A nanobody against a DUF3168 domain-containing protein, one substitution at a time

The target is a DUF3168 domain-containing protein from an unclassified Pseudovibrio; the binder is a nanobody. Residues are numbered sequentially along each chain as shown.

Target sequence: MTGYAVDLQRRLFNALIDAGSAAKSVIDHPSSDVKDDQYPFIVIGEWQTIPNDVTGAHGSYEYVDVHIWSRAHGQSETKEIIAKIYGNLHDADFAVEGLSSCFSFIESTRVMSDPDGNTRHGVITVKFHCRKA

Starting nanobody: QVQLQESGGGLVQPGGSLRLSCAASGSLSRFTKVGWYRQAPGKQRELVAAIIAGGVTKYADSVKGRFTISRDNAKNTVYLQMNSLKPEDTAVYYCTALDLSVEKYYWGQGTQVTVSS

Folding the sequences together gives this model.
Amino acid sequence: MTGYAVDLQRRLFNALIDAGSAAKSVIDHPSSDVKDDQYPFIVIGEWQTIPNDVTGAHGSYEYVDVHIWSRAHGQSETKEIIAKIYGNLHDADFAVEGLSSCFSFIESTRVMSDPDGNTRHGVITVKFHCRKA
Amino acid sequence: QVQLQESGGGLVQPGGSLRLSCAASGSLSRFTKVGWYRQAPGKQRELVAAIIAGGVTKYADSVKGRFTISRDNAKNTVYLQMNSLKPEDTAVYYCTALDLSVEKYYWGQGTQVTVSS
Repeated sequence: MTGYAVDLQRRLFNALIDAGSAAKSVIDHPSSDVKDDQYPFIVIGEWQTIPNDVTGAHGSYEYVDVHIWSRAHGQSETKEIIAKIYGNLHDADFAVEGLSSCFSFIESTRVMSDPDGNTRHGVITVKFHCRKA
Repeated sequence: QVQLQESGGGLVQPGGSLRLSCAASGSLSRFTKVGWYRQAPGKQRELVAAIIAGGVTKYADSVKGRFTISRDNAKNTVYLQMNSLKPEDTAVYYCTALDLSVEKYYWGQGTQVTVSS
């Protein structure tokens, strides 16, 4: 993890709380089991860092998958949560303490079904382009 | 590609315990979700327990407090500890793993659990 990774994750968590207001919770760490009354919920998945240093400045591309689970009938709830996250994070200024710049982009979105047929699983891949101050 | 092999099923009396194991042919860390589904005759496949992204666990309501999912990344193995077994737990239990990079669930062959007196 880069030196700004904790701050980036905290900023993303807060953004998902705001953008994912239809979700009951946002989870960014291991916890006890998810209860049925917690659907829909959002999980911040694993991060990938690709260094992108230039002369005189350190930077990176940061990738993370954001996961949504929903038990609403059909895909509409999952797609609505994705759309709100997309609207807040695509091509956006993503100010983070300790960075001279950080911009967020939505790399991809998809919706799939869990094997029980009753649960939708949304995935949003977010890319951040970060420069250190 | 990925192979999953279940073991530990069998016949057990009500109130008994079993521990299922699922060995993966590759690193478990590559999978967004690993877990167990079960299917009884004439019933739809249902979630039993899973470890999903972020290390979060999910359990079916019918097994909460009785079953525990865990994993050992060093052994590339997922476990399901099943306690206080009931006849309604009788099913074929399937191990599964989601590889999100190809949007594919891998499945084991299944292991039979039978709970009867």

Every structure and every outcome below was computed by a model that scores interfaces; nothing was measured in a laboratory.

The first mutant carries three substitutions in the binder: A53Y and V56W in CDR2, and Y105V in CDR3. In the starting design, Ala53 rests against the target's His67 and Val56 against its Ile27, while Tyr105 hydrogen-bonds to Asp114 and lies on Pro115. The mutant is expected to be a far weaker binder, so the start remains the best design so far. The model finds no reliable placement for it, so there are no new contacts to read. Two small residues became bulky and a polar aromatic one was lost, and any of these changes may be to blame.

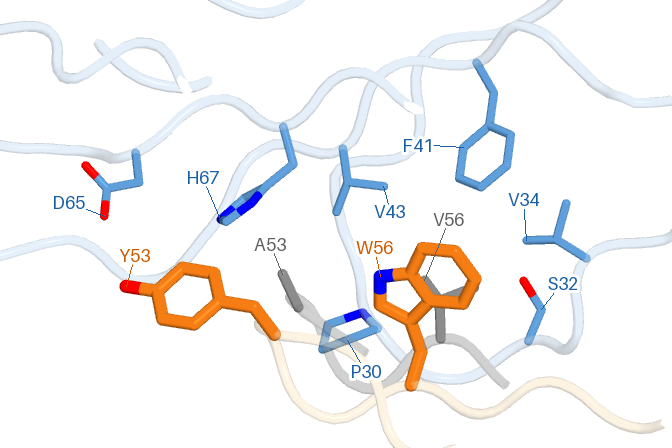
Close-up of A53Y and V56W near the target's Phe41, Val43 and His67, with the old side chains gray, the new ones orange and the target's residues blue. Only one of the repeated predictions is pictured each time, with dashes for its possible hydrogen bonds; the text follows the consensus of the predictions, so the two can differ.

Next, L98I is paired with Y105F, both in CDR3. Leu98 makes only slight contact with the target's Met112 and His121; Tyr105 has the Asp114 and Pro115 contacts already described. Phenylalanine keeps the ring of tyrosine but not its hydroxyl. Predicted binding is again far weaker, and the start is kept. The pose is unreliable here too. A missing hydroxyl beside Asp114 is a plausible cause, but L98I came along with it.

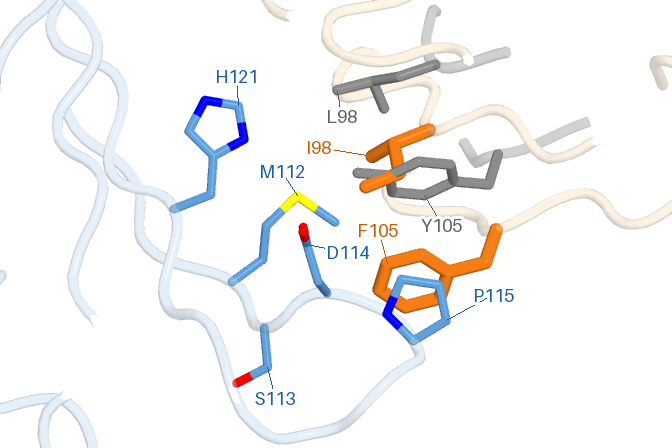
Close-up of L98I and Y105F near the target's Met112, Asp114, Pro115 and His121.

The third mutant combines I52V, V56W and E103G. Ile52, in CDR2, sits against the target's Phe41 and Trp69; Val56 touches Ile27; Glu103, in CDR3, forms a salt bridge with Arg110. This one, too, is modelled as a far weaker binder than the start, which stays in place. With no dependable pose, the contacts cannot apportion the loss. Glycine has no charge to offer Arg110, which probably hurts, but the other two substitutions remain suspects.

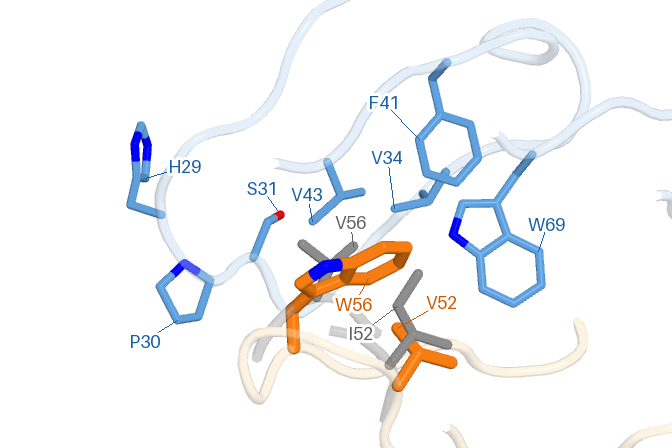
Close-up of I52V and V56W near the target's Phe41, Val43 and Trp69.

T32S, I52L and S101R come together in the following mutant. Thr32, in CDR1, just grazes the target's His67, Ile52 has the Phe41 and Trp69 contacts, and Ser101, in CDR3, has no steady contact. Predicted affinity is about the same, so the start is still the design to build on. Ser32 grazes His67 as before, Leu52 meets the same two aromatic residues, and Arg101 finds no steady partner. These are probably near-neutral swaps, since the contacts hardly change.

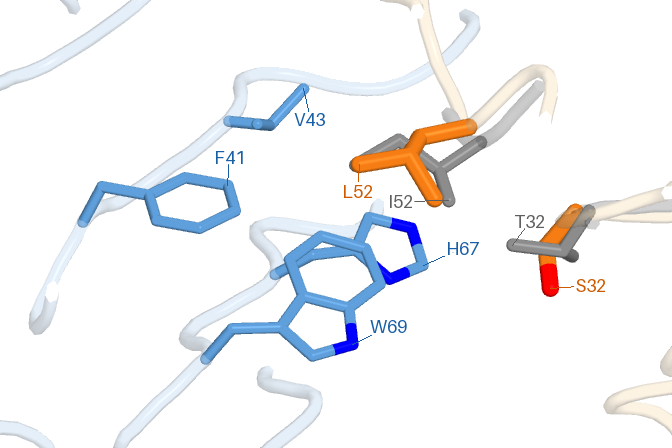
Close-up of T32S and I52L near the target's Phe41, His67 and Trp69.

I52L returns, now with K33N in CDR1. Lys33 forms a salt bridge with the target's Asp114; asparagine is shorter and uncharged. The model expects a stronger binder, and both substitutions are carried forward. Asn33 lies only loosely near Trp69, Asp114 and His121, and Leu52 keeps Trp69 but not Phe41. Elsewhere, the binder's Lys58 gains a hydrogen bond to the target's Tyr39. The contacts do not explain why giving up a salt bridge should help, and the two substitutions were not separated.

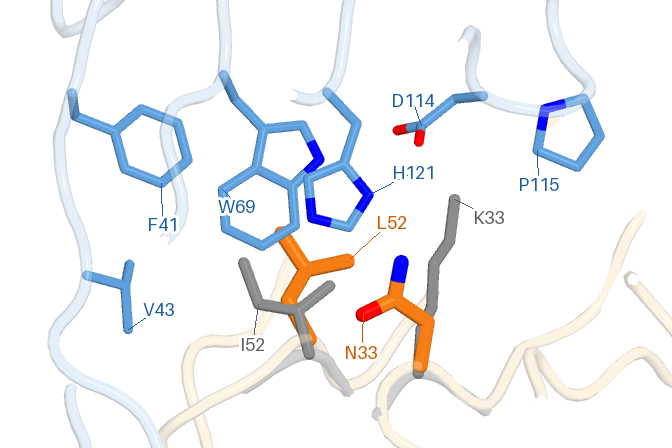
Close-up of K33N and I52L near the target's Phe41, Trp69, Asp114 and His121.

On this new background, G54F and V56Y put two aromatic side chains into CDR2. Gly54 lightly touches the target's His29, Pro30, Val43 and Ile44, and Val56 nestles against Ile27, Val34 and Val43. The mutant is predicted to bind far more weakly and is dropped. Its pose is not trustworthy. Crowding is the likeliest reason, since both side chains grow considerably, though it could come from either.

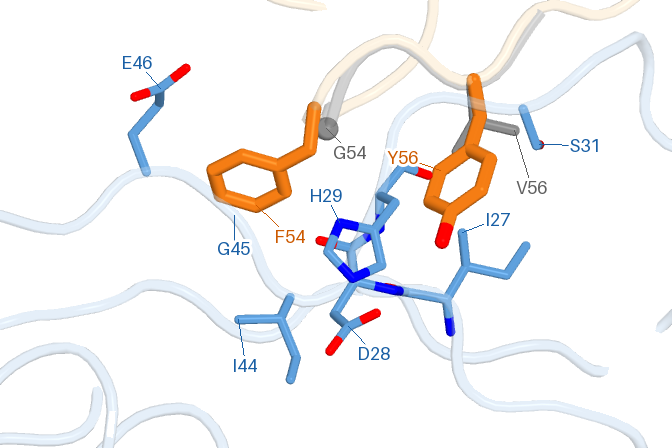
Close-up of G54F and V56Y, laid onto the earlier design's pose, near the target's Ile27, His29 and Ile44.

Y105F now appears alone, so its effect can be read directly. Before the change, Tyr105 hydrogen-bonds to the target's Asp114 and rests on Pro115. Without the hydroxyl, the nanobody is expected to be a far weaker binder, and Tyr105 stays. The model offers no reliable pose, but only one oxygen has been removed, so the lost hydrogen bond to Asp114 is the natural inference.

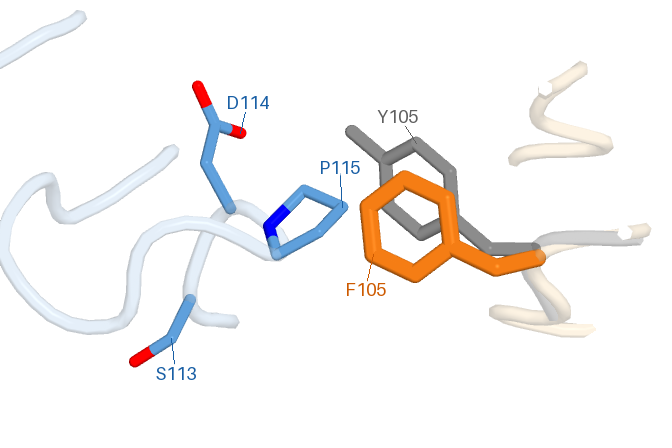
Close-up of Y105F, laid onto the earlier design's pose, near the target's Ser113, Asp114 and Pro115.

L52F and L100I are tried together. Leu52 lies against the target's Trp69, and Leu100, in CDR3, against Met112 and Val123. Computed binding drops by a large margin, and the best design so far is unchanged. Yet Phe52 still meets Trp69, and Ile100 keeps Val123 and gains a backbone hydrogen bond to Arg110, though Met112 is lost. Asn33 now touches Trp69, and Lys58 trades its Tyr39 hydrogen bond for a salt bridge with Asp36. These contacts do not account for so large a drop.

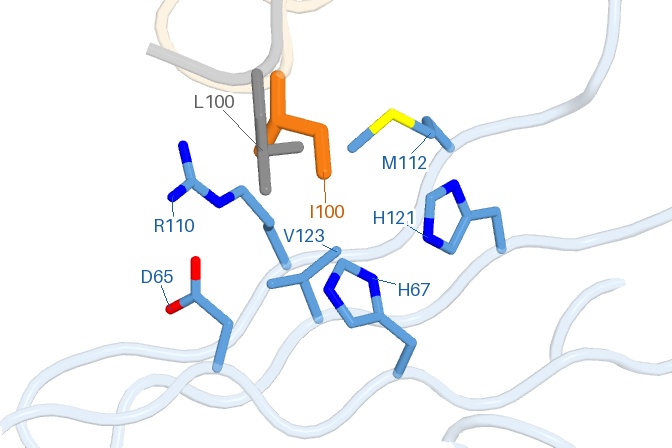
Close-up of L100I near the target's Arg110, Met112 and Val123.

Leu100 is then replaced on its own, by tryptophan: L100W. The leucine's partners are again the target's Met112 and Val123. This mutant is modelled as a weaker binder, and Leu100 is retained. Trp100 reaches Asp65, Arg110 and Val123 but no longer Met112, while Ser101 gains a backbone hydrogen bond to Arg110. More contacts do not mean better binding here; the indole is probably too large for the space leucine fills.

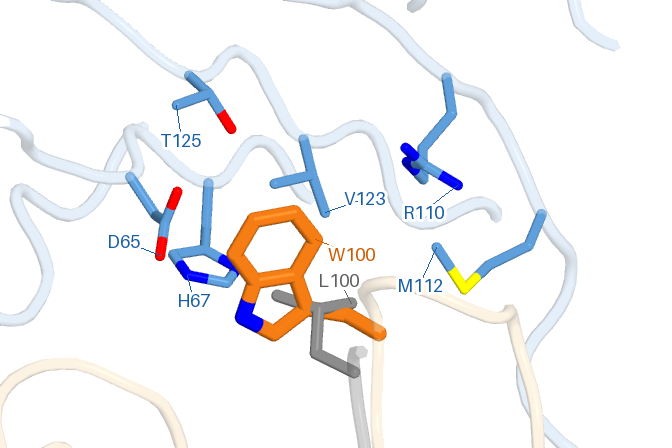
Close-up of L100W near the target's Asp65, Arg110, Met112 and Val123.

L100M comes with Y105A in the next mutant. Leu100 still touches the target's Met112 and Val123, and Tyr105 still engages Asp114 and Pro115. The prediction is a far weaker binder, so neither substitution is kept. No dependable pose emerges. Alanine has neither a ring nor a hydroxyl, which may well explain the loss, but the pairing leaves L100M unjudged.

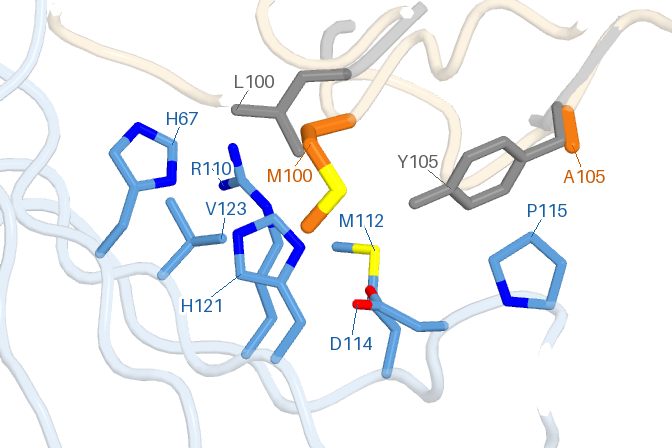
Close-up of L100M and Y105A, laid onto the earlier design's pose, near the target's Met112, Asp114, Pro115 and Val123.

Three substitutions follow: G55L and V56I in CDR2, and L98R in CDR3. Gly55 only brushes the target's Pro30 and Ser31, Val56 touches Ile27, Val34 and Val43, and Leu98 is lightly in contact with His121. The mutant is expected to be a weaker binder and is set aside. Leu55 does gain contacts with Asp28, His29 and Pro30 and a backbone hydrogen bond with Ser31, and Ile56 keeps Ile27 and Val34. Arg98 hydrogen-bonds to His121. However, Thr57 loses its hydrogen bonds to Asp33 and Val34, and Lys58 loses Tyr39. Arg98 also lies near Arg110, and that like-charge repulsion may contribute.

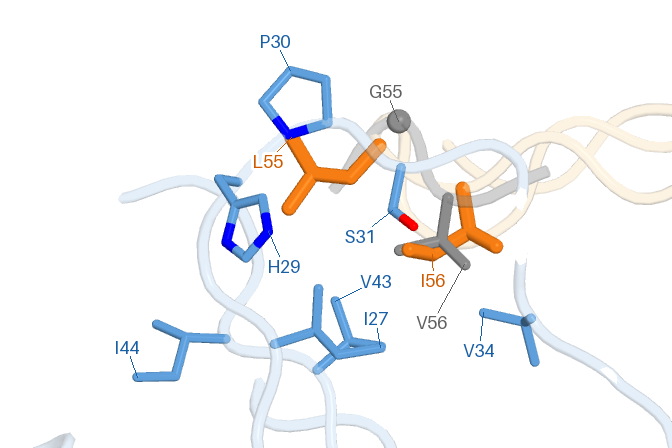
Close-up of G55L and V56I near the target's Ile27, His29, Pro30 and Ser31.

A53S, K58N and Y105L make up another triple mutant. Ala53 touches the target's His67; Lys58 hydrogen-bonds to Tyr39 and forms a salt bridge with Asp116, despite lying near Arg71; Tyr105 has its usual partners, Asp114 and Pro115. Binding is predicted to be far weaker, and the best design so far stands. The pose is again unreliable. Leucine cannot hydrogen-bond to Asp114, a probable factor, while the shares of A53S and K58N stay unknown.

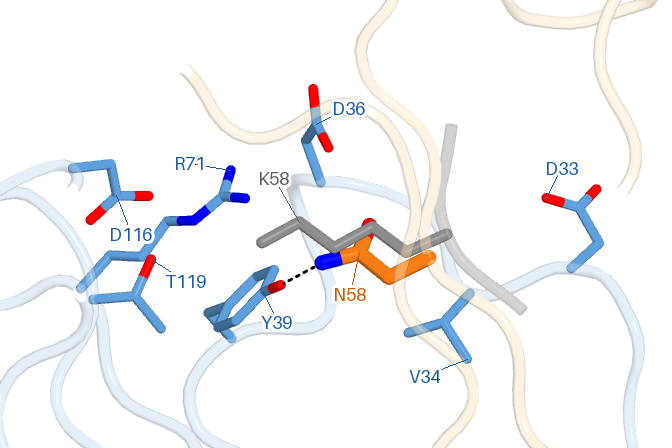
Close-up of K58N near the target's Asp36, Tyr39, Arg71 and Asp116.

The next mutant carries L52I, which restores the starting residue, with G55Q and D99L. Leu52 sits on the target's Trp69, Gly55 brushes Pro30 and Ser31, and Asp99, in CDR3, has no steady contact. This combination is expected to be a stronger binder, and all three substitutions are carried forward. Ile52 touches both Phe41 and Trp69. Gln55 reaches His29, Pro30 and Val43, and its side chain hydrogen-bonds to the backbone of Ile44. Ala53 also gains Val43 and Trp69, while Leu99 still has no steady contact. The fuller CDR2 contact is a reasonable explanation, though the three were not tested apart.

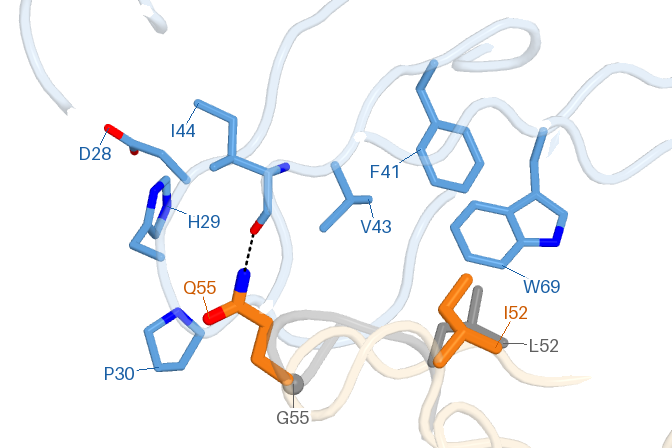
Close-up of L52I and G55Q near the target's His29, Pro30, Phe41, Ile44 and Trp69.

Position 55 changes again, alone this time: Q55Y. Gln55 has the contacts just listed, plus a backbone hydrogen bond with the target's Ser31. Tyrosine is modelled as a stronger binder still, and it becomes part of the best design so far. Tyr55 lies against Asp28, His29, Pro30 and Val43, and its side chain hydrogen-bonds to the backbone of Ile27 and Ile44. A few backbone hydrogen bonds from Thr57 disappear. The gain probably reflects a side chain that offers both an aromatic surface and a polar group.

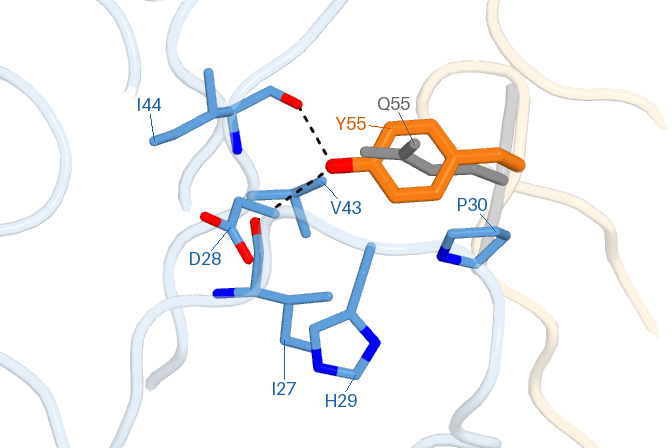
Close-up of Q55Y near the target's Ile27, His29, Pro30 and Ile44.

L100Q, E103Q and Y105S all fall in CDR3. Leu100 touches the target's Arg110, Met112 and Val123; Glu103 forms a salt bridge with Arg110 and also contacts Met112; Tyr105 holds Asp114 and Pro115. The mutant is expected to bind far more weakly and is not kept. No reliable pose is available. Loss of greasy surface, negative charge and aromatic ring could each contribute, and nothing here separates them.

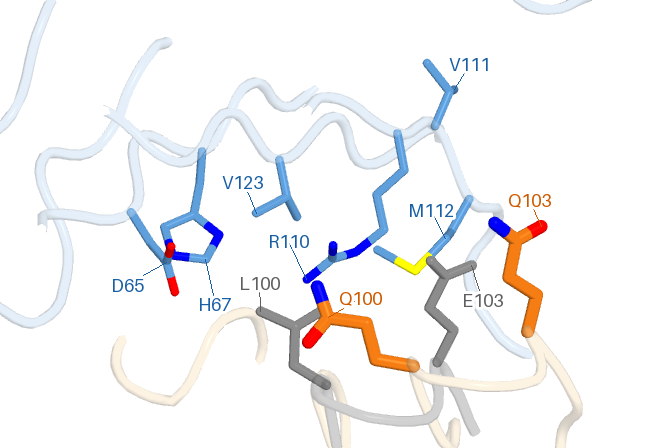
Close-up of L100Q and E103Q near the target's Arg110, Met112 and Val123.

T57Y, Y59F and L98M are combined next. Thr57 hydrogen-bonds to the target's Asp33 and, through its backbone, to Val34; Tyr59 lies against Asp33; Leu98 touches Met112. Computed affinity falls, and the best design so far is unchanged. Tyr57 covers Ser31 and Ser32 but loses the Asp33 hydrogen bond. Phe59 stays by Asp33, Met98 only skims His121, and Leu100 loses Met112. Poorer contact around Met112 may matter, but the three effects are mixed.

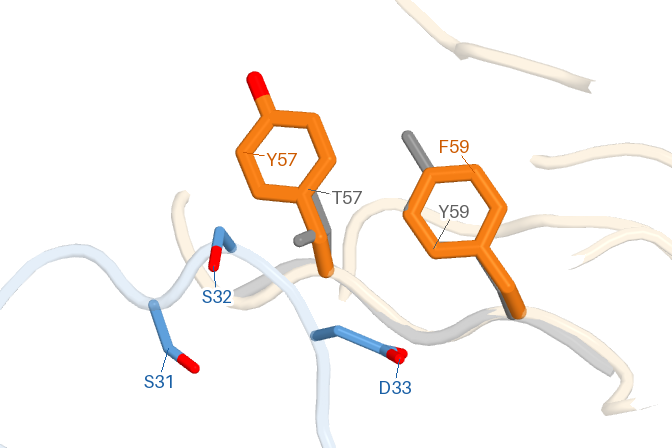
Close-up of T57Y and Y59F near the target's Ser31, Ser32 and Asp33.

Y55E tests position 55 alone once more. Tyr55 has the broad contacts described above, including hydrogen bonds to the backbone of the target's Ile27 and Ile44. With glutamate there, the nanobody is predicted to be a weaker binder, and Tyr55 is kept. Glu55 touches only Pro30, although Val56, Thr57 and Lys64 pick up small contacts nearby. The likely reason is that glutamate has no aromatic surface to lay across this patch.

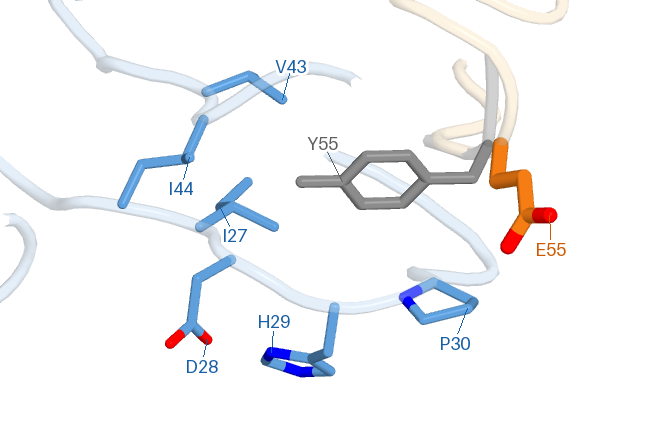
Close-up of Y55E near the target's Ile27, His29, Pro30 and Ile44.

The overall best is therefore the mutant that introduced Tyr55. It differs from the start by K33N, G55Y and D99L, and is expected to be a far stronger binder than the start.

Final nanobody: QVQLQESGGGLVQPGGSLRLSCAASGSLSRFTNVGWYRQAPGKQRELVAAIIAGYVTKYADSVKGRFTISRDNAKNTVYLQMNSLKPEDTAVYYCTALLLSVEKYYWGQGTQVTVSS

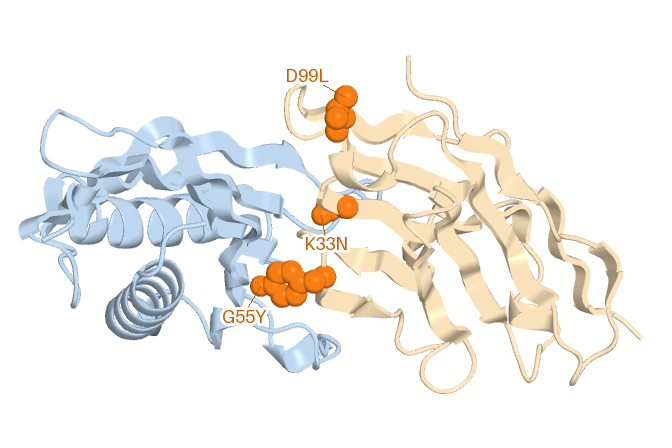
The whole final complex, with the target pale blue, the binder pale orange and the side chains that differ from the start shown as orange spheres.

What does this target want from a binder? The predictions most clearly favor tyrosine at position 105, where a hydroxyl meets the target's Asp114 and a ring meets Pro115; removing the hydroxyl alone is costly, and every other replacement sat in a much weaker mutant. They also favor tyrosine at 55, over both glutamine and glutamate, against the target's His29 and Pro30. At 100, leucine suits the greasy patch of Met112 and Val123. Tryptophan alone is worse there, while isoleucine, methionine and glutamine failed only in company.

Other lessons are more tentative. Position 52 accepts isoleucine or leucine beside Trp69. Small residues look safest at 53 and 56, since the bulky aromatics tried there came only in far weaker mutants. Keeping glutamate at 103 to pair with Arg110, and lysine at 58 among the target's acidic residues, seems prudent, as does avoiding a positive charge at 98 near Arg110. Asparagine at 33 and leucine at 99 arrived in stronger combinations, but their own contributions remain unproven.